Researcher: A phenylalanine sits midway across the site, on a helix of our target, a UPF0149 family protein from Methylomicrobium lacus.

The target sequence is: MTYQHIDSFFRHNDGVSSAAEAHGLATGMLCVNGQTPSNAWIKQLIEGEAPIGGDQARMLARLFEETQASLESDDYDFEPFLPDEDDVPLSEQIAALSDWCQGFLFGFGALYQDGAQSEQAKEILRDIAEFTKLDPDAAGEEDEVAFMEVSEYLRTAVLLLRAEFASKGRARIH

The starting minibinder is: MRRPLGRRGRKNLYVAQMQLFLELDEAMEGDPGVDEREDRAERELRAFAEANPDATLEEYNAEVDRILERYRAAR

This is the structural model for those sequences.
């Protein structure tokens, strides 16, 4: 399942603008509640939009389930869902990274009032909030390095946030 | 007559709220009045949202900067 295939669904969507934003939203929701059902995410994606076909719904559900599994497994599996440098110009990669961070904050923040956050978690969230301000039209050579560094940072940052919040929110009854 | 925020507007407002909260918490570390200032700042941002239902994220970012400047300068 390629980024461009899933992203084509969002080109006609007024609420969610890209596959990156949708994946960020899923990741943010799953960081707070690892048991979030794919239907809750899909419902948010299509709110106020035309109904989707069964094949589209299965495609989206598969992306969500793969993301959920990658967050629960060993660390090298999870990655932000972003367009490849071979497929799009850098400006589109940067726009997708900003979209991803915006989606992440929205999905994560649904439980914003969940109590104290560690200083590490606050620092990570501040960084992600800054990444929403990336300007795709100002892209240059320095931005190519920054795109790679932010993408690598997010892989680790997401896992740290999930470890803090998902385990706190889980009921563990033996 | 103002319109309810659409989904994109609600996302933009929430992203701005997260930034506002995190910046105020950092700027006012150890200040006993931080919770009250955060409550006021959030109400100001919501008032901006109600007055500007079509505001872009860039416009929200500018409003957050204006709010932060007032509270950082106050003490």
């Amino acid at each position: 399942m390629t980024y461009q295939h899933i992203d084509s669904f969002f080109r006609h969507n007024d609420g969610v603008s890209s596959a990156a934003e949708a994946h960020g939203l899923a990741t943010g929701m799953l960081c707070v509640n690892g048991q979030t059902p794919s239907n809750a995410w899909i419902k948010q994606l299509i709110e106020g939009e035309a109904p989707i076909g069964g094949d589209q719904a299965r495609m989206l559900a598969r992306l969500f389930e793969e993301t959920q599994a990658s967050l629960e497994s060993d660390d090298y599996d999870f990655e932000p869902f972003l367009p490849d440098e071979d497929d799009v110009p850098l400006s589109e990669q940067i726009a997708a990274l900003s979209d991803w961070c915006q989606g992440f904050l929205f999905g994560f923040g649904a439980l914003y009032q969940d109590g104290a956050q560690s200083e590490q978690a606050k620092e990570i969230l501040r960084d992600i909030a800054e990444f929403t301000k990336l300007d795709p039209d100002a892209a240059g050579e320095e931005d190519e390095v920054a795109f790679m560094e932010v993408s690598e940072y997010l892989r680790t940052a997401v896992l740290l946030l999930r470890a803090e919040f998902a385990s706190k929110g889980r009921a563990r009854i033996h | 007559m103002r319109r309810p925020l659409g989904r994109r507007g609600r996302k933009n407002l929430y992203v701005a709220q997260m930034q506002l909260f995190l910046e105020l918490d950092e700027a006012m570390e150890g200040d006993p009045g931080v919770d009250e200032r955060e409550d006021r700042a959030e109400r100001e941002l919501r008032a901006f949202a109600e007055a500007n239902p079509d505001a872009t994220l860039e416009e929200y970012n500018a409003e957050v900067d204006r709010i932060l400047e007032r509270y950082r300068a106050a003490r």

How do they meet?

Modeller: The binder's first helix crosses that residue, Phe106, and continues over the target's Leu105 and Leu125, while its third helix reaches the target's Gln102 and Lys133. All structures and binding effects here come from computation, not measurement.

Researcher: What does Arg8Glu+Lys11Asp do to the binder?

Modeller: It ranks far lower, so the starting design remains the baseline. Arg8 hydrogen-bonds to the target's Asp14 backbone, and Lys11 forms a salt bridge with its Glu21. The mutant has no reliable placement, plausibly because this acidic patch repels the new carboxylates.

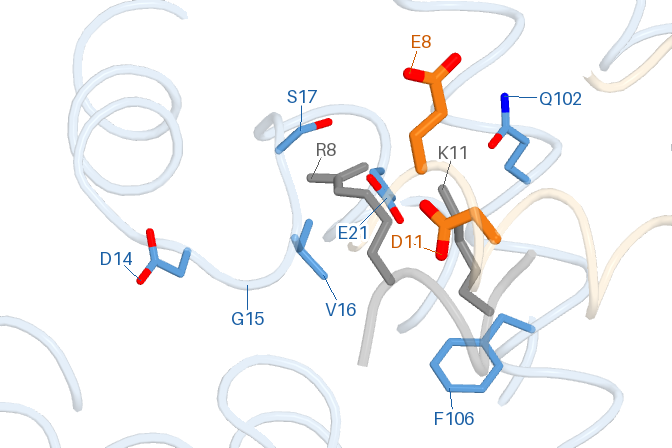
Arg8Glu+Lys11Asp near Asp14, Glu21 and Gln102, with old side chains gray, new ones orange and target residues blue. Here and below, any dashes link polar atoms that lie close in one sampled model; the text follows the consensus of the predictions, so the two can differ.

Researcher: And Arg7Tyr+Asp39Asn?

Modeller: It comes out far ahead in the prediction and becomes the baseline. Arg7 touches the target's Gly15 and Phe106; tyrosine keeps both, adds Val16, Leu45 and Glu49, and hydrogen-bonds to Glu21. A ring with a polar tip seems to suit this partly greasy pocket. Position 39 has no lasting target contact, though its contribution isn't separated.

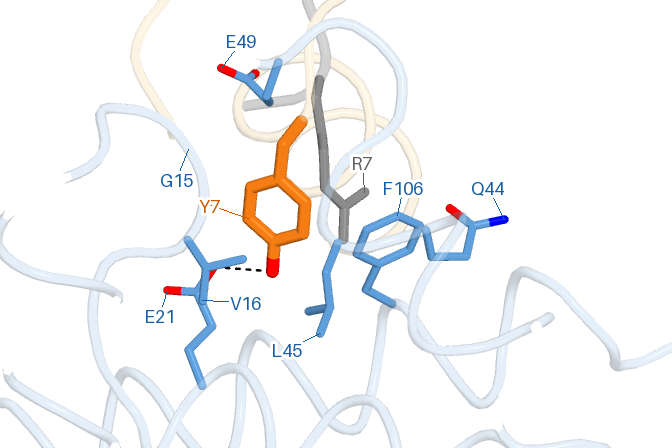
Arg7Tyr among the target's Gly15, Val16, Glu21 and Phe106.

Researcher: What about Glu50Arg+Asn61Tyr?

Modeller: That ranks higher, and both mutations carry forward. On the binder's third helix, Asn61 only grazes the target's Lys133, whereas tyrosine rests against it and hydrogen-bonds to Thr132. The longer reach may explain the gain, although Arg50, away from the interface, could contribute.

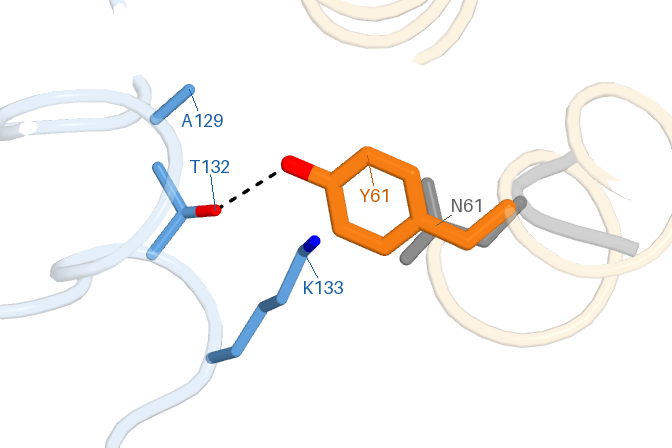
Asn61Tyr beside the target's Thr132 and Lys133.

Researcher: How does Lys11Asn+Leu57Gln fare?

Modeller: It is far less likely to bind, by the model, and is dropped. Asn11 still hydrogen-bonds to the target's Gln102, now at the backbone, but leaves Phe106. Residue 57 trades contact with Gln102 for a hydrogen bond to Thr132. The new polar bonds apparently don't repay the lost packing.

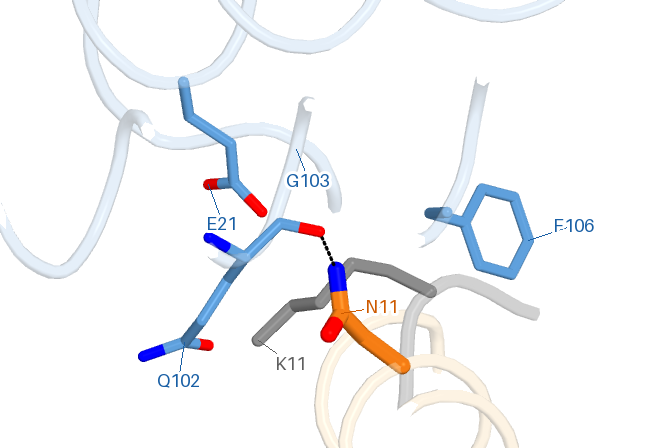
Lys11Asn near the target's Glu21, Gln102 and Phe106.

Researcher: Next is Tyr7Glu+Tyr61Thr.

Modeller: The pair is predicted to weaken binding greatly, so the baseline stands. Glu7 leaves the pocket and lies against the target's Glu47, a likely repulsion. Thr61 still meets Lys133 but lacks the bond to Thr132, and the binder shifts position.

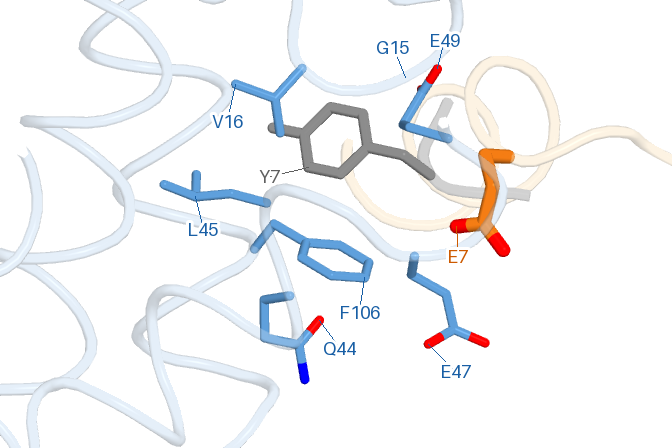
Tyr7Glu near the target's Val16, Glu47 and Phe106.

Researcher: What happens with Tyr7Trp+Glu26Ser?

Modeller: It falls far behind in the prediction and is set aside. Tryptophan occupies much the same pocket but hydrogen-bonds to the target's Gln44 instead of Glu21. Ser26 gives up the salt bridge to the target's Arg126. Either change could be responsible.

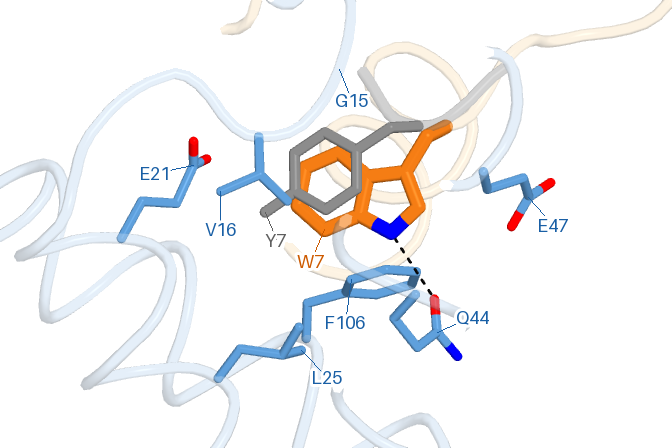
Tyr7Trp among the target's Glu21, Leu25, Gln44 and Phe106.

Researcher: And Gly6Lys+Tyr61Asn?

Modeller: It is far inferior by the score, and the baseline holds. Gly6, in a binder loop, brushes the target's Glu49, while lysine finds no stable partner. Asn61 loses the Thr132 bond, and the binder's Tyr7 loses some pocket contacts. Replacing glycine might also strain the loop.

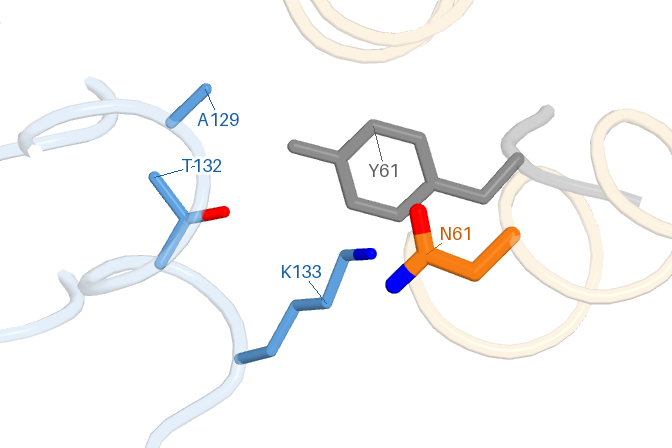
Tyr61Asn beside the target's Thr132 and Lys133.

Researcher: What about Gly6Lys+Met18Leu?

Modeller: This also ranks far lower and is discarded. Lys6 again has no partner, and residue 18 moves from the target's Phe108 to Leu105. Sharing Gly6Lys with the previous step makes that mutation a suspect, but it never appears alone.

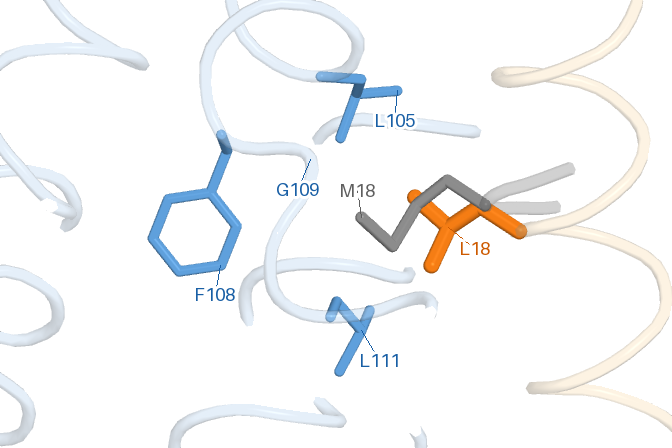
Met18Leu near the target's Leu105 and Phe108.

Researcher: How about Tyr14Gln+Met18Ile?

Modeller: It ranks about level, so the baseline is unchanged. Gln14 keeps tyrosine's contacts with the target's Phe106 and Gly109, loses Ala110, and adds a hydrogen bond to the Gly109 backbone. Ile18 swaps Phe108 for Leu105, as leucine does, so that swap alone probably doesn't explain the previous step.

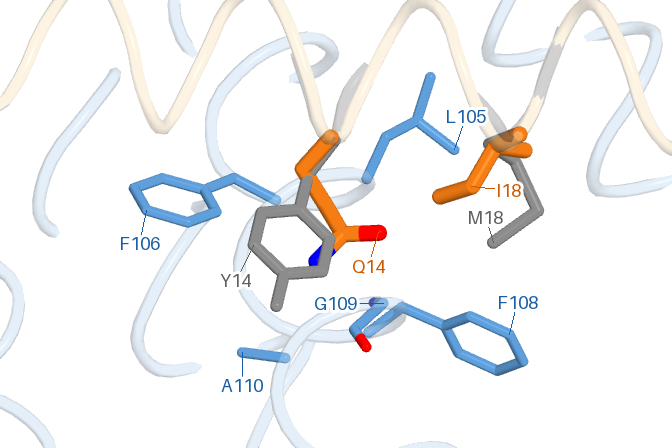
Tyr14Gln+Met18Ile along the target's Leu105, Phe106, Phe108 and Gly109.

Researcher: And Lys11Met+Gln19Trp?

Modeller: It is predicted to weaken binding sharply and isn't kept. Met11 lies against the target's Gln102 and Phe106 but lacks lysine's charge and its hydrogen bond to Gln102. Trp19 rests on the target's Arg126 and Ala129, where glutamine hardly engages. Nonpolar contact may be insufficient at 11, or the tryptophan too bulky.

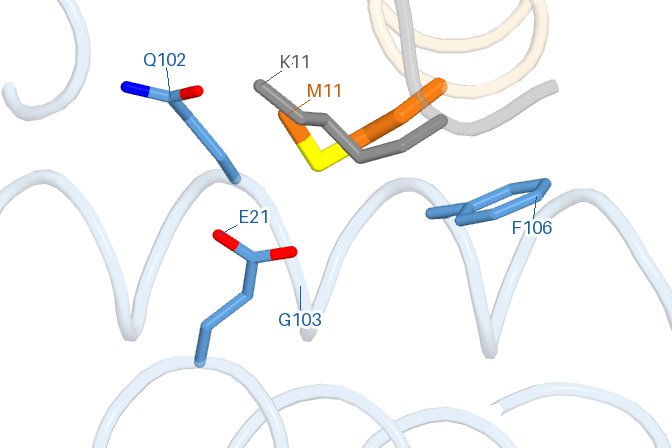
Lys11Met near the target's Glu21, Gln102 and Phe106.

Researcher: What does Gln19Leu+Leu22Lys do?

Modeller: It comes out far behind in the prediction, leaving the baseline in place. Leu19 settles against the target's Ala129 and Lys133. Leu22 spans the target's Lys122, Leu125 and Arg126, but lysine retains only Arg126. A positive charge is probably unwelcome between those basic residues.

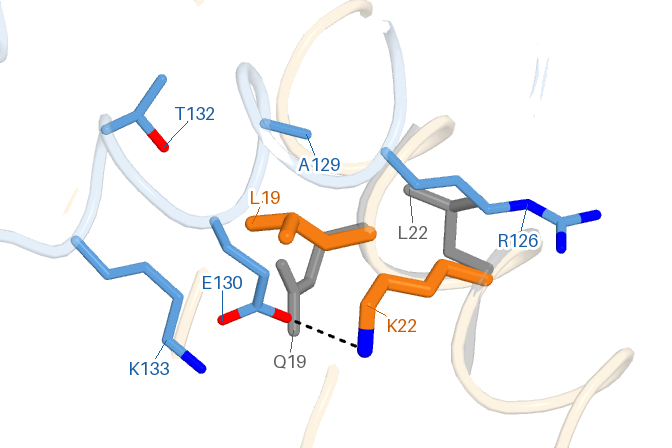
Gln19Leu+Leu22Lys near the target's Arg126, Ala129 and Lys133, with the old binder laid onto the new pose.

Researcher: Next is Lys11Arg+Glu38Lys.

Modeller: It is superior by the score and becomes the baseline. Arg11 keeps the contacts with the target's Gln102 and Phe106 and restores the Glu21 salt bridge, which lysine lost when Tyr7 arrived. Its broad guanidinium group may bridge these partners more easily. Lys38 only skims the target's Asp114, though the charge reversal could help.

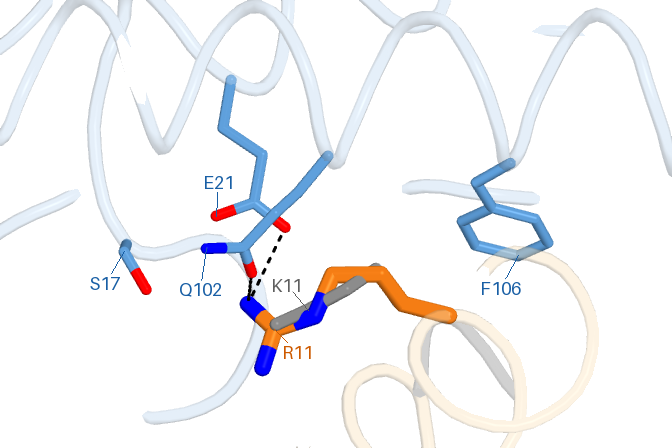
Lys11Arg among the target's Glu21, Gln102 and Phe106.

Researcher: And Tyr7Glu+Arg10Glu?

Modeller: It is much less likely to bind, by the model, and is rejected. Glu7 again sits by the target's Glu47. Glu10 loses arginine's hydrogen bond to the Gln44 backbone and its contacts with Glu47 and Phe106. The binder shifts, consistent with repulsion from this acidic loop.

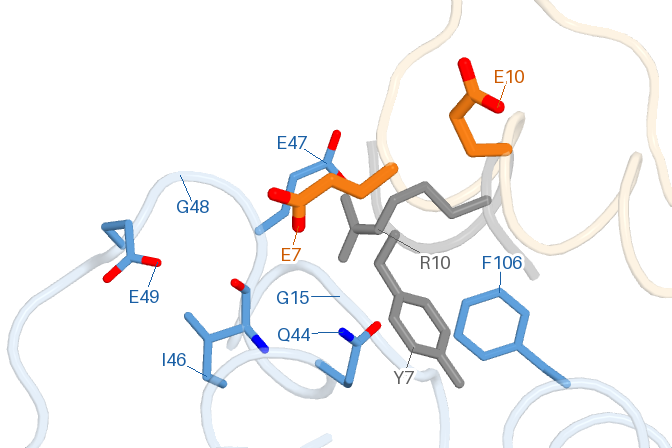
Tyr7Glu+Arg10Glu near the target's Gln44, Glu47 and Glu49.

Researcher: How does Tyr7Arg+Met18Leu compare?

Modeller: It ranks far lower, so the baseline stays. Arg7 hydrogen-bonds to the target's Gln44 and pairs with Glu47, but abandons Val16, Glu21 and Phe106. Leu18 trades the target's Phe108 for Leu105 and Tyr112. A salt bridge seems a poor substitute for the ring, though leucine may share the blame.

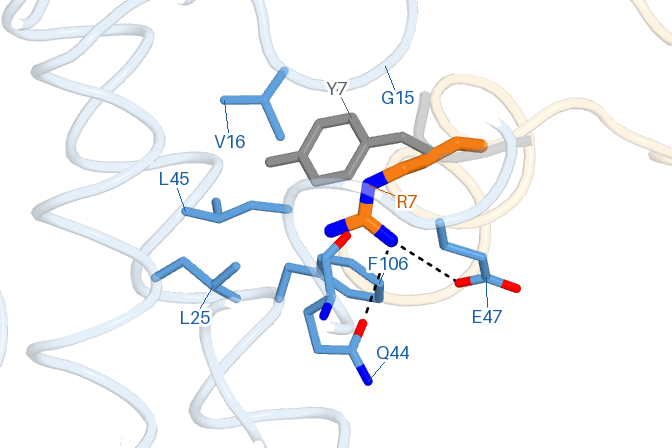
Tyr7Arg near the target's Gly15, Gln44 and Glu47.

Researcher: And Tyr7Arg+Arg11Lys?

Modeller: It is far inferior by the score and isn't adopted. With both positions back at their starting residues, Arg7 touches the target's Gly15 and Phe106 but misses Val16, and neither side chain bonds to Glu21. Losing that shared partner plausibly contributes.

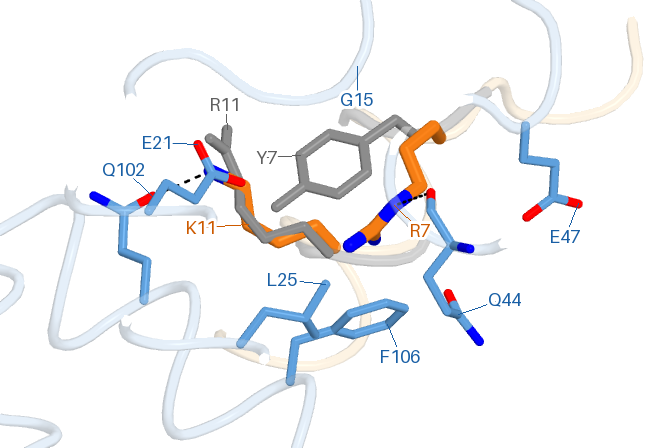
Tyr7Arg+Arg11Lys near the target's Glu21, Gln44, Gln102 and Phe106.

Researcher: Which design is best overall?

Modeller: The one carrying Arg7Tyr+Lys11Arg+Glu38Lys+Asp39Asn+Glu50Arg+Asn61Tyr. It ranks far above the start, with a confidently predicted interface.

Its sequence is: MRRPLGYRGRRNLYVAQMQLFLELDEAMEGDPGVDERKNRAERELRAFARANPDATLEEYYAEVDRILERYRAAR

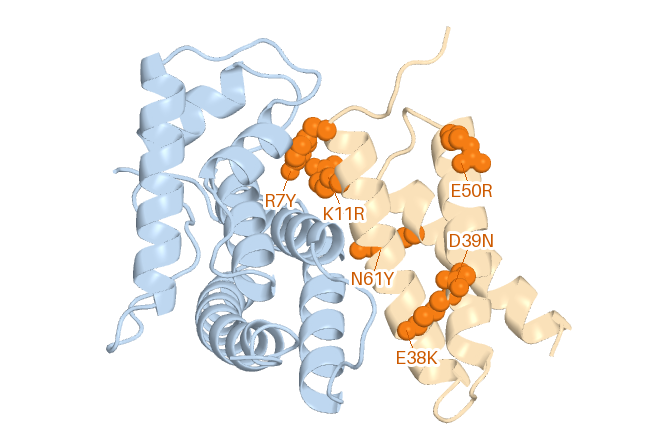
The final complex, target pale blue and binder pale orange, with side chains that differ from the start as orange spheres.

Researcher: So what does this target want from a binder?

Modeller: The predictions favor tyrosine at binder position 7 and arginine at 11, both lying against the target's Phe106 and bonding to its Glu21. They favor basic residues at 8 and 10, near the target's Asp14 and Glu47. Farther along, they favor leucine at 22 over the target's Leu125, glutamate at 26 facing Arg126, leucine at 57 against Gln102, and tyrosine at 61 reaching Thr132 and Lys133. Binder positions 14 and 18 tolerate glutamine and isoleucine together.

They disfavor acids at binder positions 7, 8, 10 and 11, uncharged residues at 11, arginine or tryptophan at 7, and lysine at 6 or 22. Since every step pairs two mutations, each single preference remains an inference.